# Side-chain replacements in a minibinder against a Nicotiana endonuclease/exonuclease/phosphatase domain-containing protein

Target sequence: MDALIWNIRSVNTQQAFEMLIKSHRKNHYEFIGLMELMQQARTLEKYRNRIGFAQVIANVSNKIWAFIDEVYEVTVMYNLVQQLTLRLYHSETHVEFVLILVYAKCDAIERIELWDSLYYMASDMTIPWLVGGDFNVIWDEEEKIGGLLVHLNEIDDFRHSINTCNLSDLGFKGSIFTWSNGRAEEDCIFKRLDRCVANAEFQQIFPGIEVQHLAKIGSDHSPMQLRCDIKKPPVKKPFRFLNFLVEHASFKEVVKQNWNADFSANPYVLFNHKLKKVKKALSGWSKSTYGDIFQKIASLEEVVIVHEAEFEANPTKQNRQRLQNVQAELIRYLALEEKYWKQKSGMS

Starting minibinder: GDDEELEELERELEEAVALLTKFIDYSQYRIRAARKRLADAEEALRREDTPERRKKVRALKLLLRRAQRLYRMFREDRAEARRRLREVRRRR

Folding the sequences together gives this model.
Amino acid sequence: MDALIWNIRSVNTQQAFEMLIKSHRKNHYEFIGLMELMQQARTLEKYRNRIGFAQVIANVSNKIWAFIDEVYEVTVMYNLVQQLTLRLYHSETHVEFVLILVYAKCDAIERIELWDSLYYMASDMTIPWLVGGDFNVIWDEEEKIGGLLVHLNEIDDFRHSINTCNLSDLGFKGSIFTWSNGRAEEDCIFKRLDRCVANAEFQQIFPGIEVQHLAKIGSDHSPMQLRCDIKKPPVKKPFRFLNFLVEHASFKEVVKQNWNADFSANPYVLFNHKLKKVKKALSGWSKSTYGDIFQKIASLEEVVIVHEAEFEANPTKQNRQRLQNVQAELIRYLALEEKYWKQKSGMS
Amino acid sequence: GDDEELEELERELEEAVALLTKFIDYSQYRIRAARKRLADAEEALRREDTPERRKKVRALKLLLRRAQRLYRMFREDRAEARRRLREVRRRR
Repeated sequence: MDALIWNIRSVNTQQAFEMLIKSHRKNHYEFIGLMELMQQARTLEKYRNRIGFAQVIANVSNKIWAFIDEVYEVTVMYNLVQQLTLRLYHSETHVEFVLILVYAKCDAIERIELWDSLYYMASDMTIPWLVGGDFNVIWDEEEKIGGLLVHLNEIDDFRHSINTCNLSDLGFKGSIFTWSNGRAEEDCIFKRLDRCVANAEFQQIFPGIEVQHLAKIGSDHSPMQLRCDIKKPPVKKPFRFLNFLVEHASFKEVVKQNWNADFSANPYVLFNHKLKKVKKALSGWSKSTYGDIFQKIASLEEVVIVHEAEFEANPTKQNRQRLQNVQAELIRYLALEEKYWKQKSGMS
Repeated sequence: GDDEELEELERELEEAVALLTKFIDYSQYRIRAARKRLADAEEALRREDTPERRKKVRALKLLLRRAQRLYRMFREDRAEARRRLREVRRRR
């Protein structure tokens, strides 16, 4: 499974969406989970068609949107304010797992409803399950630079939830920080707010899991690219135990009555070796308008990663301006690419 | 047959009792944690009455009520599952 999970919060939703389309065109995702798209629910089908997915589902708060390839049979298990729980069955490989998209509240007390929901719904689950998204909390102080000290109760609530659910962090490549406030010097804040966690059963069916933190283009959050290699299909585990409690009228009623609310954030990393090589290679390439646009976009994505690294290591006003300049250049080329595809497809 | 169905039902009821016991313990933990946080938040509100501190006290009161409601529900459900388990064991 190739998937993207992204808090796409932006001051310019069109620019963030262009980056999403670019990433999907390159990677051919089977699943896209978005948080904070900030669009009306009545536009779900419009976005499904523009991205090119067979299925779209929004959670009750309209803060989580899931785009799902037709290869998956999908069942909505739970639809709550801070999470969307989907059972996915791959029609070709017969792989079955649960995927939970999270968009946690900025307020620590409100997040406790999310932690409780994970514990009661899935802590004893014997099938493969993955939880991914914006948890809006760090695991420890190494996952943050700047800002106010995080209250230990918030971190302890998060650690308790993950540990009692028997989940483990899938790790990442790229910058540890998935969010930045974009400010310079003593006002800068960097945090790891976005992650993927899974149980042992999920890691057994996907032994080659890789999470990549991508560049923050169009959002103050890094997209998480998830690549899962398929092993042999797992033996199906009994689902009846979870279904017994899920179907219990008192539990369903409490879930319906008690869970509502929202909020966000972002950041990046990497290096100057690739930048020098990419700049040299691009100067030597043939200049067709079509080839030049796509090659320039690929080059600029690498350059943005390098400038994100420089800003994270030394968040001066100068390094912020350099990062913003390269981001603006990439956005211009994404707009050129969008015009090209509209002309080629006959779309207006 | 009927004997296989009763054995399966017994296993399911045993698993339900064990899971509900975990949920009772977790909801007790949440009740204790919410009471402690509420006491601290009420003390802070007494020192300085602000809209943020009033909101925090209200949120913690709701959190405590939810945890207490879940605790009562899980206890009732476990009692019912134990009753059914005794009946199934008597029939076997």

The binder's two helices lay across a largely helical patch of the target, containing hydrophobic Ile109 and Ile112, aromatic Tyr119 and Tyr120, acidic Asp116 and Asp157, and polar Asn153 and His160. Binder positions up to 37 below belong to helix 1, and those from 56 onward to helix 2.

All structures and binding outcomes here were computed, not measured. Each trial modified the incumbent, meaning the best design so far, and was compared with it.

## Trial 1: E8D, L63F, R69A, D77E

Binder Leu63 rested against target Ile112, and Asp77 hydrogen-bonded to target His248. Glu8 and Arg69 had no stable partners.

This variant's predicted binding fell far below the incumbent's. No reliable binding geometry emerged, and the loss could not be assigned to any one replacement.

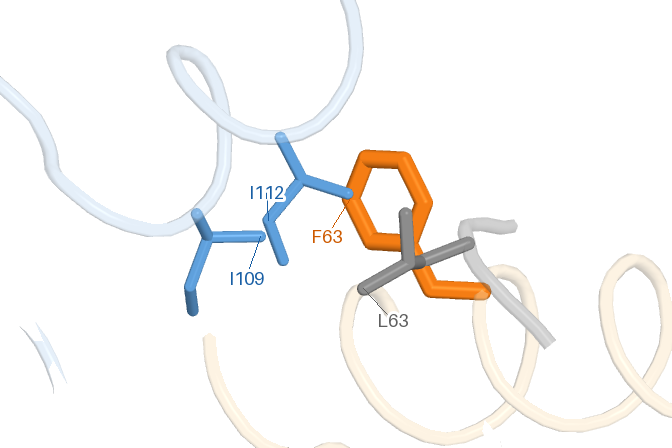
L63F near target Ile109 and Ile112, with the old side chain gray, the new one orange and target residues blue. In every panel, a dashed line is a polar contact in that particular model; the text counts only contacts that most of the models share.

## Trial 2: Y29F

Binder Tyr29 leaned on target His160.

Taken on its own, Y29F appeared roughly neutral for predicted binding, so the incumbent stayed. Phe29 kept the His160 contact, suggesting that the hydroxyl was dispensable. Elsewhere, binder Arg37 lost its hydrogen bond to target Asn153, and Arg66 its salt bridge to Asp116.

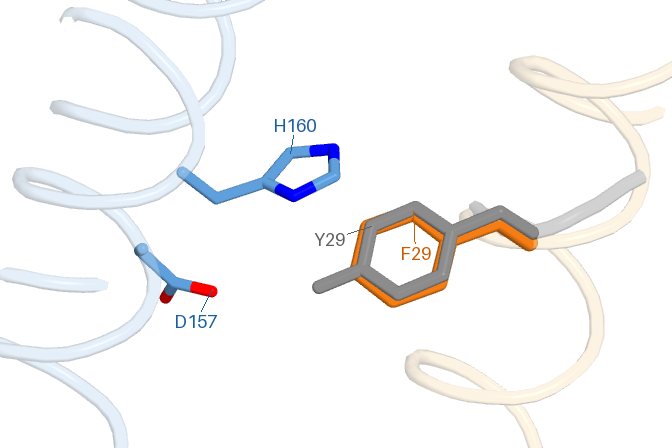
Y29F beside target Asp157 and His160.

## Trial 3: R30M, R37L, F74L, D77Q

Binder Arg30 touched target Ile112 and formed salt bridges with Asp116 and Asp157. Arg37 paired with Asp157 and hydrogen-bonded to the Asn153 backbone. Phe74 met target Tyr120, and Asp77 bonded to His248.

After these replacements, the binder was predicted to hold on far more loosely than the incumbent, with no dependable placement. Removing positive charges from an acidic patch was a plausible cause, though not an isolated one.

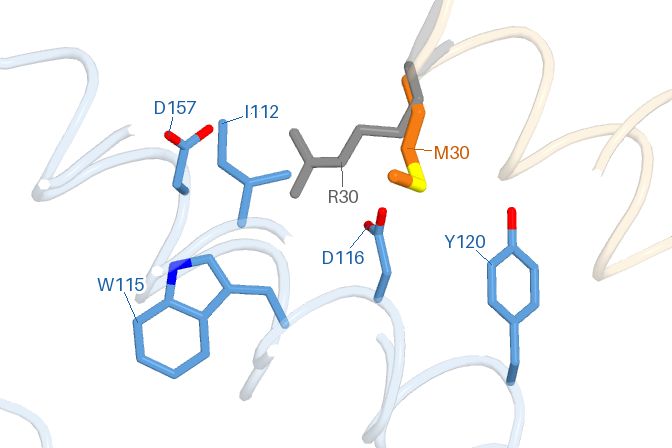
R30M laid onto the earlier pose, near target Ile112, Asp116 and Asp157.

## Trial 4: L19Q, Y26M, L60I, L63M

Binder Tyr26 hydrogen-bonded to target Asp116 and nestled among Tyr119, Tyr120 and His160. Leu19, Leu60 and Leu63 touched target Asp124, Ile109 and Ile112, respectively.

Predicted binding suffered badly, and the complex was too uncertain to interpret. Methionine lacks both the ring and the hydroxyl of Tyr26, but any of the other replacements could have contributed.

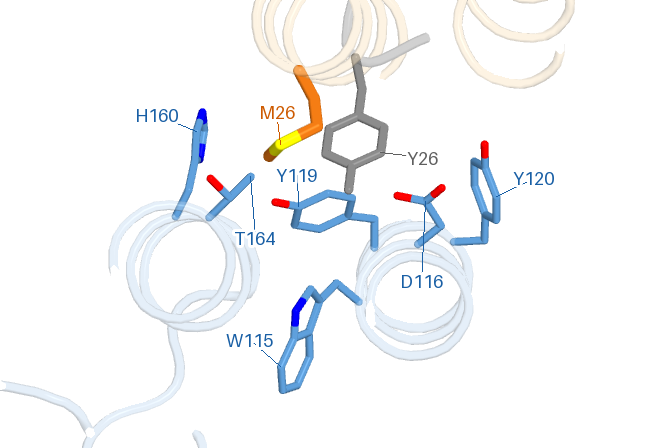
Y26M among target Asp116, Tyr119, Tyr120 and His160.

## Trial 5: Y29N

This replacement returned to binder Tyr29, the neighbor of target His160.

With Y29N, predicted engagement was severely impaired, leaving no trustworthy pose. Since phenylalanine had been tolerated, the likely problem was trading a broad aromatic face for a small polar amide.

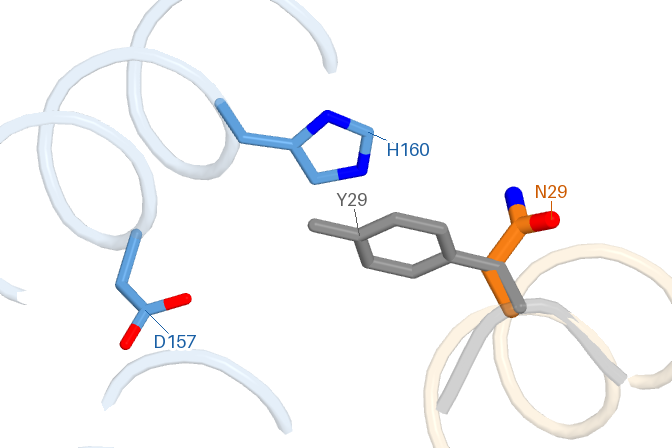
Y29N laid onto the earlier pose, beside target Asp157 and His160.

## Trial 6: K22Y

Binder Lys22 only grazed target Tyr119.

The K22Y change seemed to hurt predicted binding. The binder adopted a different pose, with Tyr22 against target Trp259. The added ring may have favored this other surface, but the incumbent remained ahead.

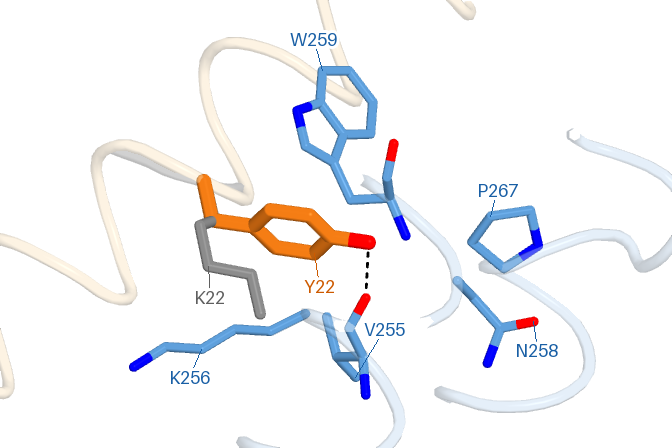
K22Y near target Val255, Asn258 and Trp259, with the old binder laid onto the new pose.

## Trial 7: R30V

Binder Arg30 lay along target Ile112 while pairing with Asp116 and Asp157.

The R30V variant greatly underperformed the incumbent in predicted binding and could not be placed with confidence. Valine is short, uncharged and a poor helix former, so it probably replaced neither arginine's reach nor its attraction to the aspartates.

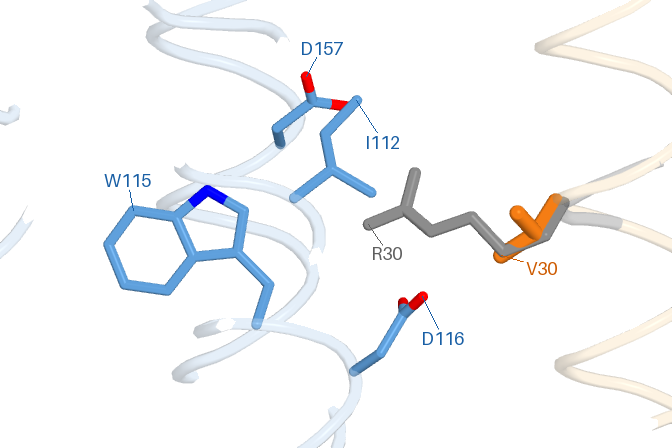
R30V laid onto the earlier pose, near target Ile112, Asp116 and Asp157.

## Trial 8: F23A

Binder Phe23 sat against target Tyr119, Tyr120 and Leu245.

By itself, F23A appeared to strongly disfavor modelled binding, and no convincing arrangement was found. A methyl group presumably gave up the ring's contacts without supplying another interaction.

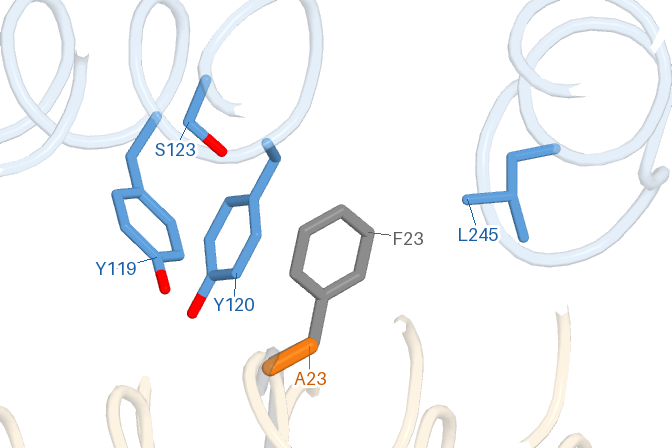
F23A laid onto the earlier pose, near target Tyr119, Tyr120 and Leu245.

## Trial 9: A33Q

Binder Ala33 had no lasting contact with the target.

After A33Q, the binder was predicted to hold on far more tightly, and this variant became the incumbent. Gln33 hydrogen-bonded to target Asp157, so the gain probably came from reaching a carboxylate that alanine could not. Binder Ala59 also met target Ile109, while Arg37 lost its bond to the Asn153 backbone.

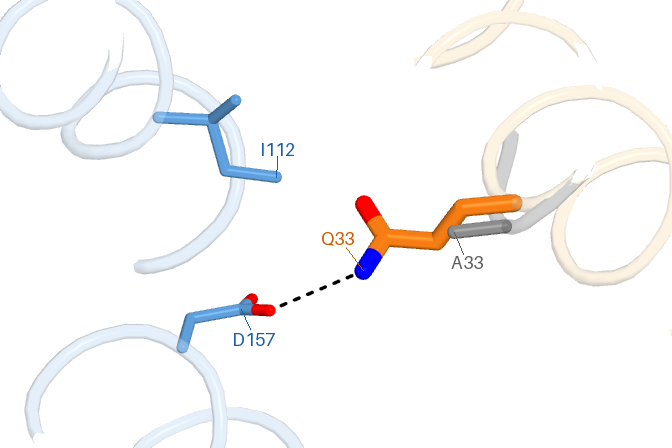
A33Q near target Ile112 and Asp157.

## Trial 10: F23M, Y26V, S27M, R37Y

Binder Phe23 and Tyr26 both contacted target Tyr119 and Tyr120, with Tyr26 also bonding to Asp116. Ser27 brushed target Tyr120, while Arg37 touched Asn153 and paired with Asp157.

Computed binding dropped sharply, and the pose shifted. Binder Met23 only skimmed target Ser123, Val26 retained just Tyr119, and Met27 found no steady partner. Tyr37 reached target Ile109, Ile112 and Asn153 and bonded to Asp157. Losses around the target tyrosines and Asp116 may have outweighed those additions.

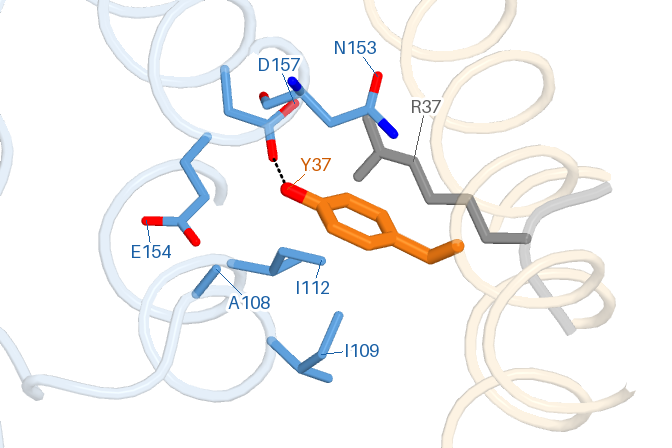
R37Y among target Ile109, Ile112, Asn153 and Asp157.

## Trial 11: L60A

Binder Leu60 rested on target Ile109.

With L60A, expected engagement was greatly impaired. Ala60 made no stable contact, and the binder shifted. Despite new hydrogen bonds elsewhere, Lys56 left target Ile109 and Gln33 lost Asp157. Leucine's bulk probably helped seat both helices.

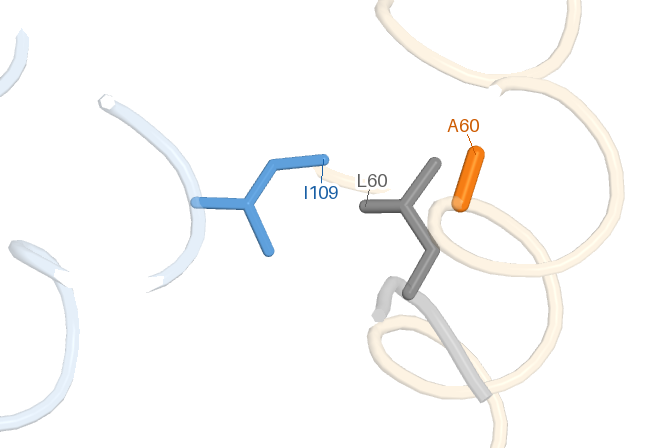
L60A opposite target Ile109.

## Trial 12: K56R, L63M, L70Y, F74V

Binder Lys56 touched target Ile109, Leu63 touched Ile112, and Leu70 and Phe74 met Tyr120.

These helix 2 changes seemed to hurt predicted binding greatly. Without a credible pose, there were no contacts to explain which replacement mattered.

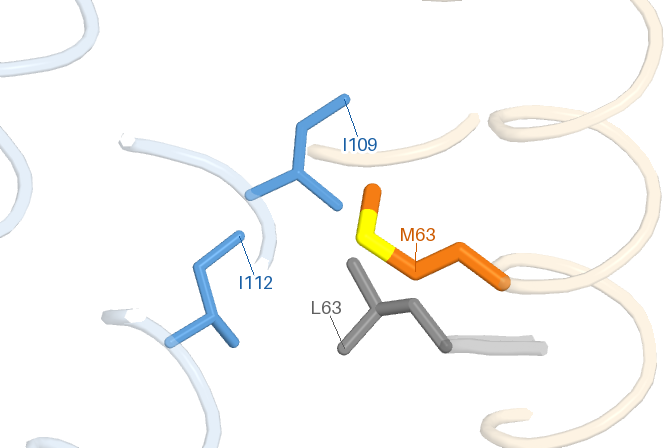
L63M near target Ile109 and Ile112.

## Trial 13: F23N, Y29F, R37Y, A59K

Binder Phe23 contacted target Tyr119 and Tyr120, Tyr29 met His160, and Ala59 met Ile109. Arg37 touched target Asn153 and paired with Asp157.

This variant outperformed the incumbent in predicted binding and replaced it, carrying all four replacements forward alongside Gln33. In a shifted pose, binder Tyr37 lay against target Ala108, Ile109 and Ile112 and hydrogen-bonded to Asp157 and the backbones of Asn153 and Glu154. Asn23 hydrogen-bonded to target Tyr119, Phe29 covered Asp157 and His160, and Lys59 lay on Ile109.

Binder Gln33 gained a bond to the target's Asn153 backbone, although Arg30 lost Asp116 and Leu63 left Ile112. Tyrosine's combination of ring and hydroxyl plausibly suited this mixed hydrophobic and polar corner. However, R37Y had also appeared in unsuccessful trial 10, so the credit belonged to the combination.

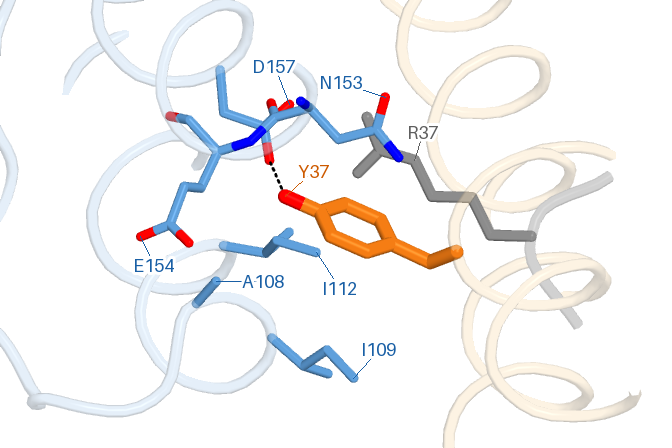
R37Y among target Ala108, Ile109, Ile112, Asn153, Glu154 and Asp157.

## Trial 14: F29Y, Q33S, Y37R, K59L

Binder Gln33 and Tyr37 both bonded to target Asn153 and Asp157, with Tyr37 also reaching the nearby isoleucines. Phe29 covered target Asp157 and His160, and Lys59 touched Ile109.

Taken together, these replacements appeared to strongly disfavor modelled binding. The pose moved, Ser33 had no steady partner, Tyr29 kept only target His160, and Leu59 grazed Ile109 and Glu110. Arg37 bonded to Asn153 and Asp157 but missed the isoleucines. Shortening position 33 and losing the ring at 37 were likely contributors.

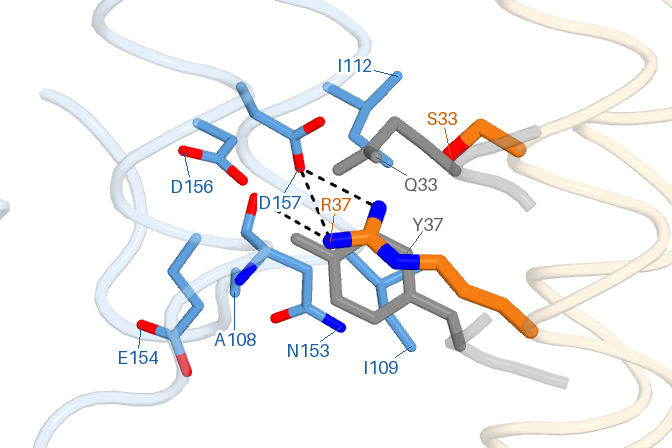
Y37R and Q33S near target Ile109, Ile112, Asn153 and Asp157.

## Trial 15: L19F, Y37D, L60M, F74K

Binder Tyr37 spanned the target's isoleucines and the Asn153–Asp157 region, and Leu60 touched Ile109. Leu19 and Phe74 made only glancing contact with target Ser123 and Tyr120, respectively.

After these replacements, the predicted hold was far looser than the incumbent's, with no reliable pose. Asp37 may have been repelled by target Glu154 and Asp157, though it was not tested alone.

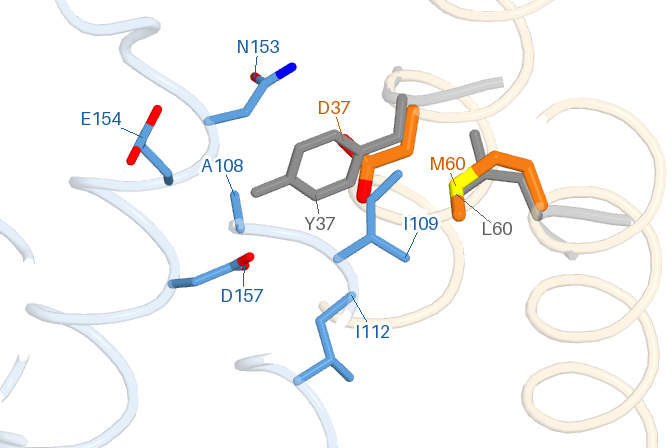
Y37D and L60M laid onto the earlier pose, near target Ile109, Glu154 and Asp157.

## The final design and what this target wants

The overall best came from trial 13 and carried F23N, Y29F, A33Q, R37Y and A59K. Its modelled interface was confident, and its predicted binding far exceeded the starting design's.

Final sequence: GDDEELEELERELEEAVALLTKNIDYSQFRIRQARKYLADAEEALRREDTPERRKKVRKLKLLLRRAQRLYRMFREDRAEARRRLREVRRRR

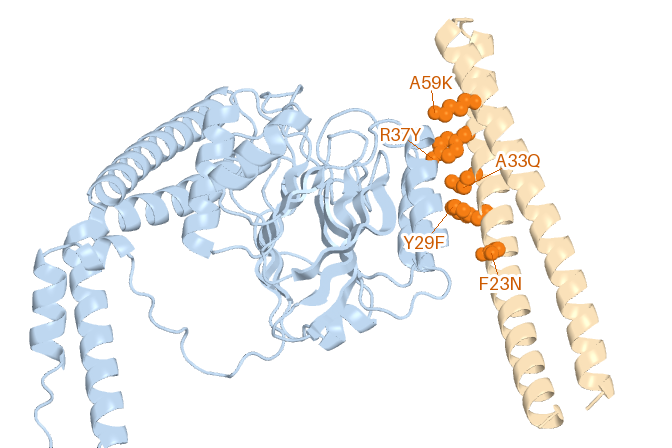
The final complex, with the target pale blue, the binder pale orange and side chains that differ from the start as orange spheres.

The predictions favored long hydrogen-bond donors around target Asp157: binder Arg30 and Gln33, joined in the final combination by Tyr37. They also favored an aromatic ring at binder position 29 against target His160, and leucine at 60 against Ile109, flanked by the aliphatic stems of Lys56 and Lys59. Binder Tyr26 and Arg66 engaged target Asp116, although neither was tested alone. Position 23 accommodated either phenylalanine's packing or, in the final combination, asparagine's hydrogen bonding to target Tyr119.

The predictions argued against alanine at binder positions 23 and 60, asparagine at 29, valine at 30 and tyrosine at 22. More tentatively, they discouraged removing the ring at 26, shortening Gln33, or placing an acid at 37 beside the target's own carboxylates.